# Reading a minibinder's interface with a putative cytoplasmic protein

Let's begin with an aspartate. It sits in a loop of our target, a putative cytoplasmic protein, where separate stretches of a 69-residue minibinder converge on it. All the structures and effects we discuss come from computation, with no experiment behind them.

Here is the target: MRLKTLLTVSLLAATSVAWAADSTKVALIKQVYREAAARPDNSLDILKKYADNNLKQAIRTGEKAEGVCLDADPIWNSQDPQVTRKISVTELGNGKVRASFTQYGSRVNVDYLLNCAGRNCKISDVSGIKSLMLKCR

And here is the starting binder: SEEEIERLREKQRQRWRRRQLLAKRLRRLEERGEAGSAEAREVRAALAATGADPEDSALYHRLLQEQQQ

Predicted structure:
């Protein structure tokens, strides 16, 4: 086959734009805040959905107690959350992920501890609530 | 003033506590299959009546920021 100049091969250069995809950990916490913004006053139910077994059991223990277990909403760190969709999520390393946002003009950080088994990550604690829910009476 | 800051903090704490107790009561009613009961309707109404007070919260946070200057 002697085809020098008679066949034009249109080589489309596939320029792949490599976008920085969110890690599994970051994506999980972003999803938590999407749900929290859509379902105000449901933070414990949302946390149970994404919690590991230990945190889920701690939350259930506190929910059965007679008294008030938490001094603030654990997702928003506020007694009167100002719902926002402007959430910055950053990995801190060692299974920690930080959500950052504004509440009434001030920056707030909420730190999540995650347990991962391969690609399956779950929340092991947030804002120290595991011990608070276990101690709740 | 510091007195006003403490008054607003205590007001928010008491509202938070009341709402948490109401939410616990509602959850127990739901777990017993009583979500449609008259008591569950009364608890939901009380939760709606004790909703967020964003004006007090905004005032509280503004006063804190002024104090920290």
């Amino acid at each position: 086959m002697r085809l020098k100049t008679l066949l034009t091969v249109s080589l489309l250069a596939a320029t792949s734009v490599a976008w920085a995809a969110d890690s599994t950990k970051v994506a999980l916490i972003k999803q938590v805040y999407r749900e929290a913004a859509a379902r105000p006053d449901n933070s414990l139910d949302i946390l149970k959905k994404y919690a590991d077994n230990n945190l889920k059991q701690a939350i259930r223990t506190g929910e059965k107690a007679e008294g008030v277990c938490l001094d603030a909403d654990p997702i928003w760190n506020s007694q009167d959350p100002q719902v926002t969709r402007k959430i910055s999520v950053t990995e801190l390393g060692n299974g920690k992920v930080r959500a950052s946002f504004t509440q009434y003009g001030s920056r707030v950080n909420v730190d999540y501890l995650l347990n991962c088994a391969g690609r399956n990550c779950k929340i092991s604690d947030v804002s120290g609530i595991k011990s608070l829910m276990l101690k709740c009476r | 003033s510091e007195e006003e800051i403490e008054r607003l903090r205590e007001k928010q704490r008491q509202r938070w506590r009341r709402r948490q107790l109401l939410a616990k009561r509602l959850r127990r009613l739901e777990e017993r299959g009583e979500a449609g009961s008259a008591e569950a309707r009364e608890v939901r109404a009380a939760l709606a009546a004790t909703g967020a007070d964003p004006e007090d919260s905004a005032l509280y946070h503004r006063l804190l920021q002024e104090q920290q200057q």

That aspartate is the target's Asp80. The binder's first helix lies along target residues 62 to 73, while its third helix faces Asp80 and Tyr104. We compare each mutant with the incumbent, the best design so far, beginning with the starting binder.

## The third helix and the target's backbone

Our first mutant has tyrosine in place of Arg25, glutamate in place of Ser57 and arginine in place of His61. It ranks far lower. Position 25 has no steady contact either way. Glu57 trades serine's hydrogen bond to the target's Asp80 for one to Ser78, and Arg61 leaves the target's Tyr104. An acid plausibly makes a poor neighbor for Asp80.

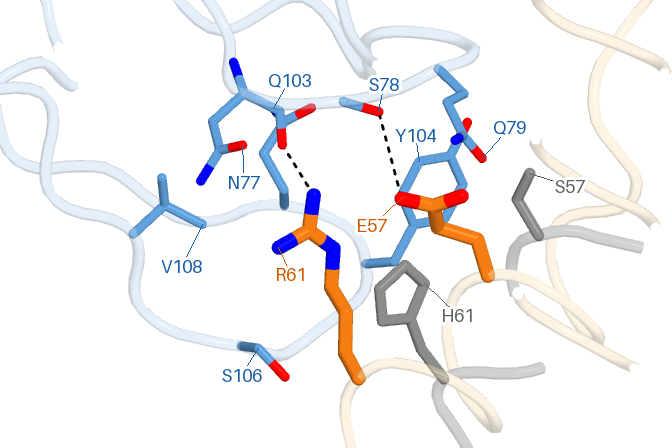
Glutamate in place of Ser57 and arginine in place of His61 near the target's Ser78 and Tyr104, with old side chains gray, new ones orange and target residues blue. These views use one predicted model apiece and draw its polar contacts as dashes; the text counts only contacts that most of the models share.

Next come serine in place of Gly51, glutamine in place of Ala58 and arginine in place of His61. The calculation strongly disfavors them. Ser51 makes no lasting contact. Gln58 leans on the target's Tyr104, but Arg61 again abandons that ring for the backbone of Asn77, making it a shared suspect.

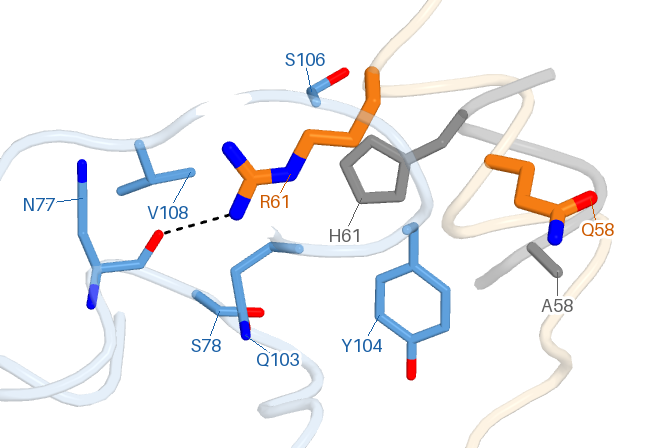
Arginine in place of His61 and glutamine in place of Ala58, with the target's Asn77 and Tyr104.

With leucine in place of Lys24 and glutamine in place of Arg28, the modelled interaction gets much weaker. Lys24 had been hydrogen bonding to the target's backbone at Gly62, Glu63, Ala65 and Gly67, and Arg28 at Lys64 and Ala65. Neither replacement holds on. Backbone carbonyls at a helix end welcome a positive donor, which leucine cannot supply.

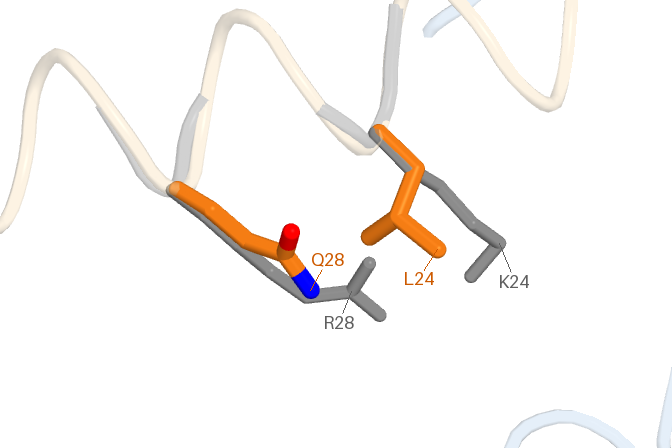
Leucine in place of Lys24 and glutamine in place of Arg28, with the old binder overlaid on the new pose.

Now take arginine in place of Gln20, lysine in place of Asp53 and methionine in place of Ser57. This mutant ranks far lower. Arg20 still touches the target's Val68, but positions 53 and 57 both lose their hydrogen bonds to Asp80. Methionine's greasy contact there may be a poor substitute.

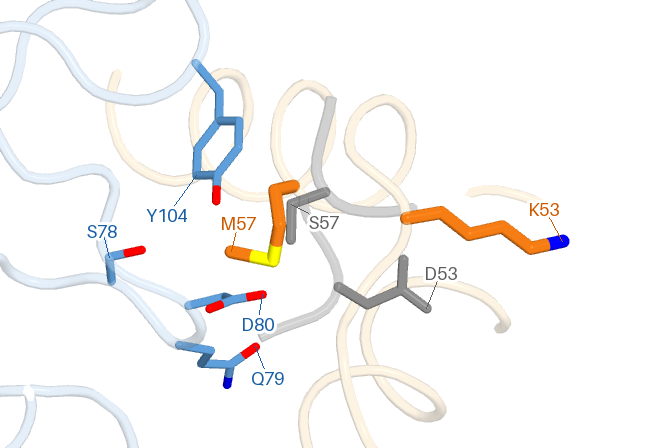
Methionine in place of Ser57 and lysine in place of Asp53, near the target's Gln79, Asp80 and Tyr104.

Tryptophan in place of Gln20, with phenylalanine in place of Ser57, is disfavored by the calculation. Trp20 spreads across the target's Leu44, Val68, Cys69, Leu70 and Met133. Yet Phe57 cannot hydrogen bond to Asp80, and the binder's Lys24 loses much of its original backbone grip. The added surface apparently does not cover those costs.

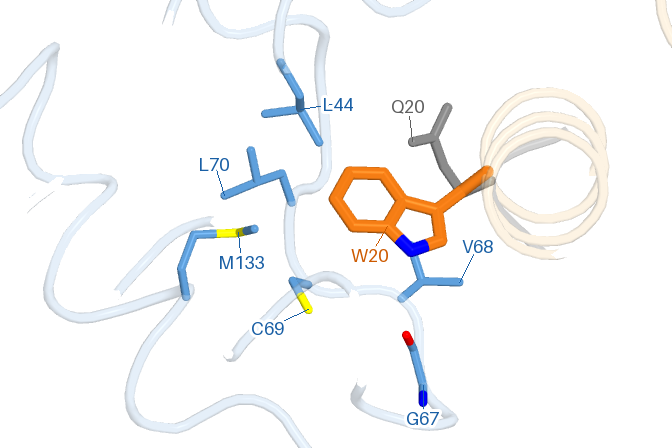
Tryptophan in place of Gln20 among the target's Leu44, Val68, Leu70 and Met133.

## Along the first helix

Consider glutamate in place of Gln12, lysine in place of Arg17 and alanine in place of Pro54. The modelled interaction gets weaker. Lys17 gains a salt bridge to the target's Asp71, while Ala54 gives up only glancing contacts. Glu12, however, puts negative charge near Asp80, so repulsion may contribute.

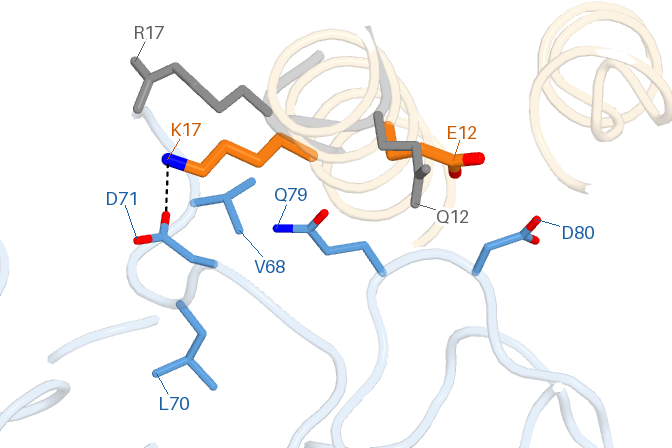
Lysine in place of Arg17 and glutamate in place of Gln12, with the target's Asp71 and Asp80.

Here we have tyrosine in place of both Trp16 and Arg27, and tryptophan in place of Arg28. The mutant ranks far lower. Tyr16 still covers the target's Asp71 to Asp73 and Gln79, but its backbone hydrogen bonding moves from Leu70 to Ala72 and Asp73. Tyr27 forfeits salt bridges to the target's Asp45 and Glu63, and Trp28 finds no steady partner.

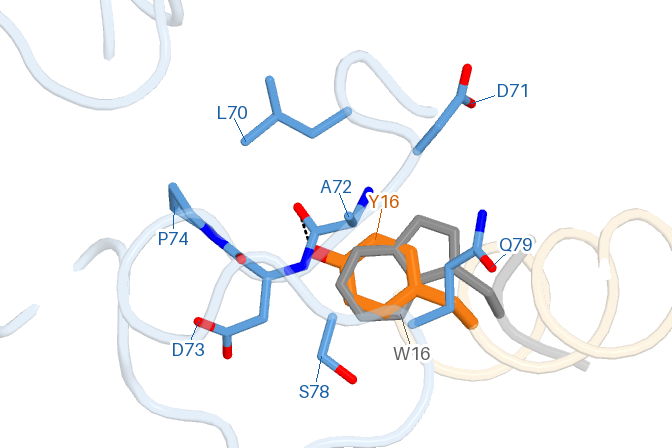
Tyrosine in place of Trp16, beside the target's Leu70 to Pro74 and Gln79.

Isoleucine in place of Arg15 and phenylalanine in place of Arg28 are disfavored together. The salt bridge from Arg15 to the target's Asp80 disappears, as do the backbone bonds from Arg28, and the binder shifts position. Neither hydrophobic side chain can replace those polar links.

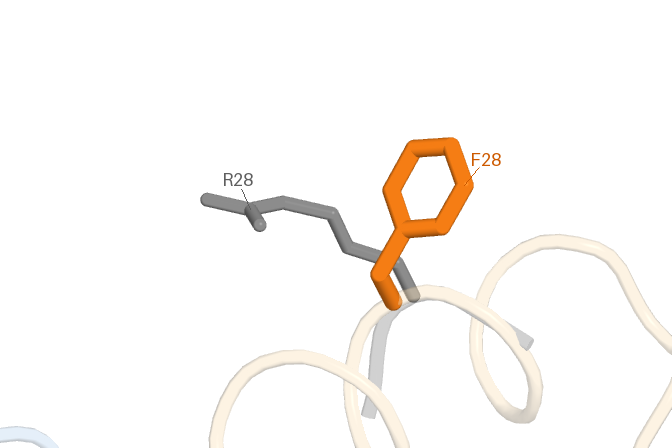
Phenylalanine in place of Arg28, with the old binder overlaid on the new pose.

What about tryptophan in place of Arg28, with asparagine in place of Asp53? The ranking is essentially unchanged, and the incumbent stays. Asn53 preserves the bond to the target's Asp80, which runs through the binder's backbone. Trp28 loses arginine's bonds, suggesting that they are dispensable, unless removing the charge at 53 compensates.

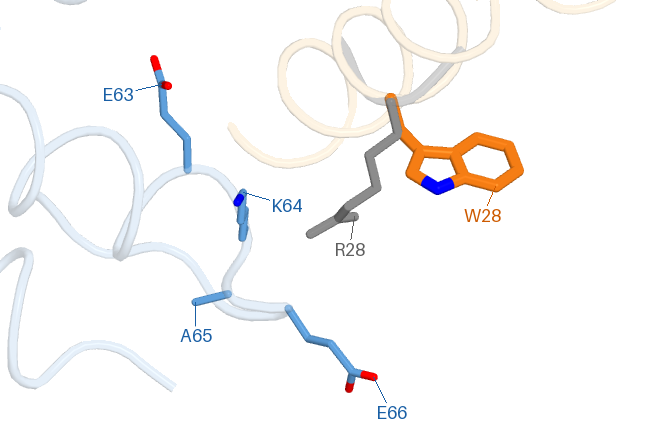
Tryptophan in place of Arg28, near the target's Glu63 to Glu66.

With tyrosine in place of Trp16, glutamine in place of Leu21 and asparagine in place of Arg27, the modelled interaction weakens sharply. Tyr16 again misses the hydrogen bond to the target's Leu70, Gln21 lets go of Val68, and Asn27 exchanges salt bridges for a hydrogen bond to Asn42. The binder shifts, loosening its Lys24 too.

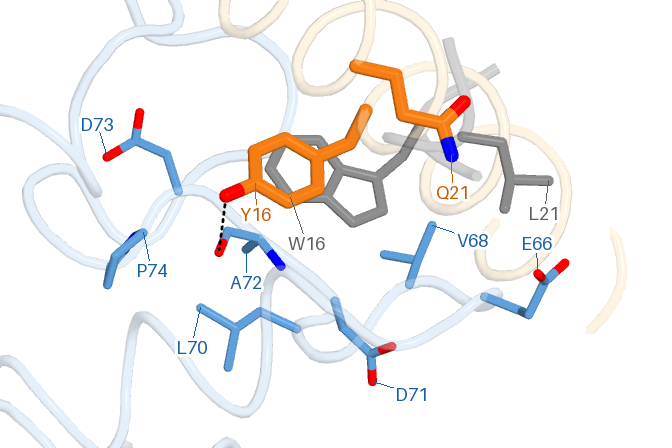
Tyrosine in place of Trp16 and glutamine in place of Leu21, with the target's Val68, Leu70 and Ala72.

The next mutant carries phenylalanine in place of Arg17, asparagine in place of Lys24 and glutamine in place of Arg27. It is heavily disfavored. No reliable binding arrangement emerges, so we cannot read new contacts. Stripping positive charge from a helix that faces an acidic surface is one possible cause.

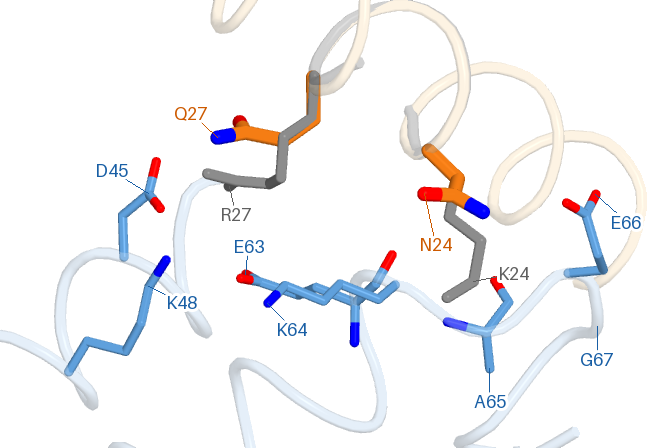
Asparagine in place of Lys24 and glutamine in place of Arg27, overlaid on the earlier design's pose near the target's Asp45 and Glu63 to Gly67.

## The loops around Asp80 and Tyr104

Threonine in place of Gln12, with isoleucine in place of His61, ranks far lower. Again the model cannot place the binder with confidence. Gln12 had only grazed the target's Gln79, so suspicion falls on losing histidine's ring against Tyr104, though the contacts cannot settle it.

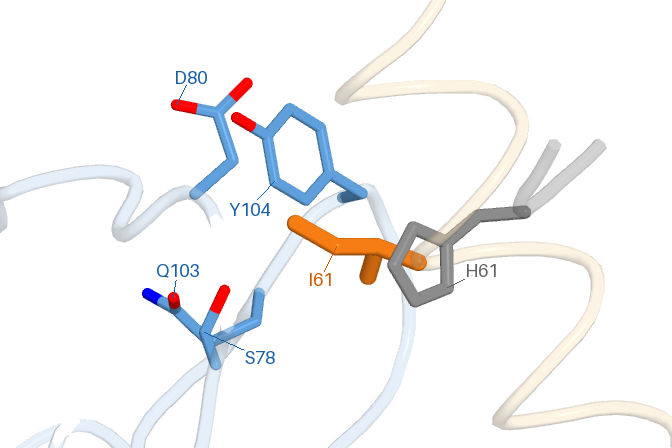
Isoleucine in place of His61, overlaid on the earlier design's pose beside the target's Tyr104.

Now we see glutamine in place of Trp16, lysine in place of Arg19 and histidine in place of Arg28. The calculation strongly disfavors this mutant, and its placement is uncertain. The original residues supplied a broad ring against the target's loop, a salt bridge to Asp41 and backbone bonds. Losing the ring seems the most drastic change.

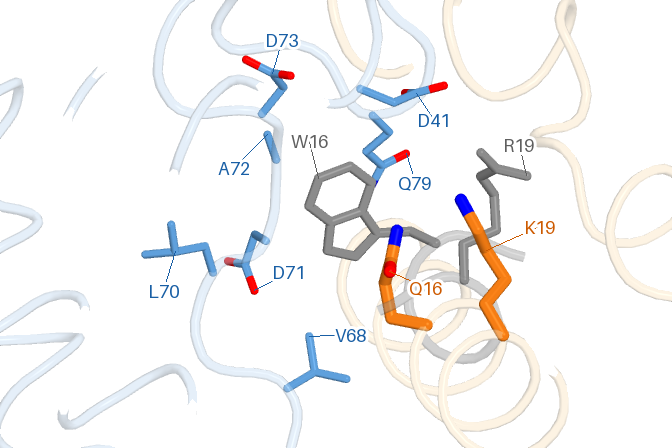
Glutamine in place of Trp16 and lysine in place of Arg19, with the target's Asp41 and Leu70 to Asp73.

Put arginine in place of both Gln12 and Gln65, and the modelled interaction gets stronger. Arg65 keeps glutamine's hydrogen bond to the target's Ser106, adds one to the backbone of Tyr104 and rests against Gly105. Arg12 only brushes Ser78 to Asp80, though its charge may suit that loop. Both mutations carry forward in the new incumbent.

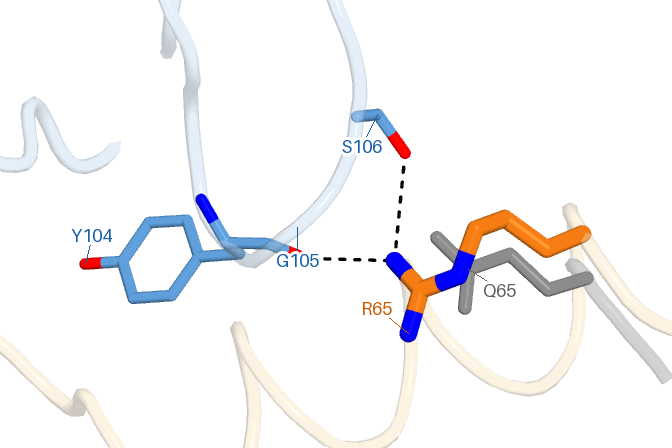
Arginine in place of Gln65, with the target's Tyr104, Gly105 and Ser106.

On that background come proline in place of Ala52, glycine in place of Asp53 and histidine in place of Pro54. This mutant ranks higher. Pro52 has no steady contact, and Gly53 gives up the backbone bond to the target's Asp80. His54 takes over, using a backbone NH that proline lacks, while its side chain bonds to Asp80 and Tyr104. Removing an acid near Asp80 may also help. These mutations all join the incumbent.

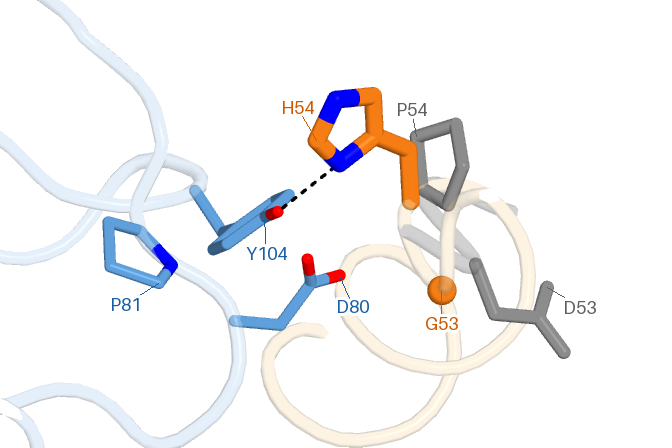
Histidine in place of Pro54 and glycine in place of Asp53, with the target's Asp80, Pro81 and Tyr104.

With leucine in place of Trp16 and methionine in place of Arg28, the modelled interaction gets much weaker. Leu16 reaches only the target's Ala72 and Gln79, losing the Leu70 hydrogen bond. Met28 makes no steady contact, and the binder's His54 loses a bond to Asp80. Since an earlier mutant tolerates losing Arg28, the missing tryptophan is the likelier cause.

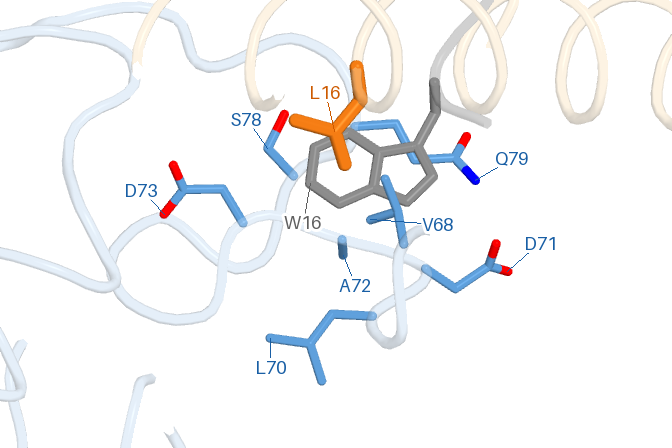
Leucine in place of Trp16, facing the target's Leu70 to Asp73 and Gln79.

## What the target wants

The best design overall ranks far higher than the start and has a confidently predicted interface. It carries Arg12, Pro52, Gly53, His54 and Arg65.

Its sequence is: SEEEIERLREKRRQRWRRRQLLAKRLRRLEERGEAGSAEAREVRAALAATGPGHEDSALYHRLLREQQQ

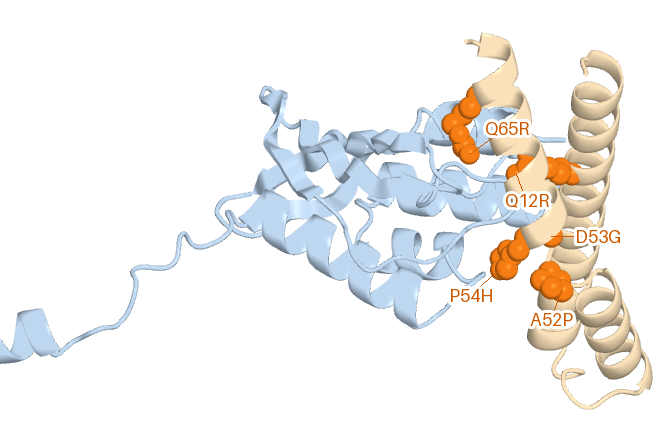
The final complex, with the target pale blue, the binder pale orange and side chains that differ from the start as orange spheres.

Because mutations come in groups, individual roles remain inferences. On the binder's first helix, the predictions favor Trp16, a broad ring that also bonds to the target's Leu70 backbone, and Lys24, a positive donor for the backbone between Gly62 and Gly67. They favor retaining Arg15 by the target's Asp80, Arg19 by Asp41, Arg27 by Glu63 and hydrophobic Leu21 against Val68. Arg28 looks more negotiable.

On the third helix, they favor hydrogen-bond donors for the target's Asp80, namely His54 and small Ser57, along with His61 against Tyr104 and a long donor, Arg65, reaching Tyr104 to Ser106. They disfavor designs that add acids near Asp80, shrink position 16, put bulk at 57 or trade the polar anchors for hydrophobic surface.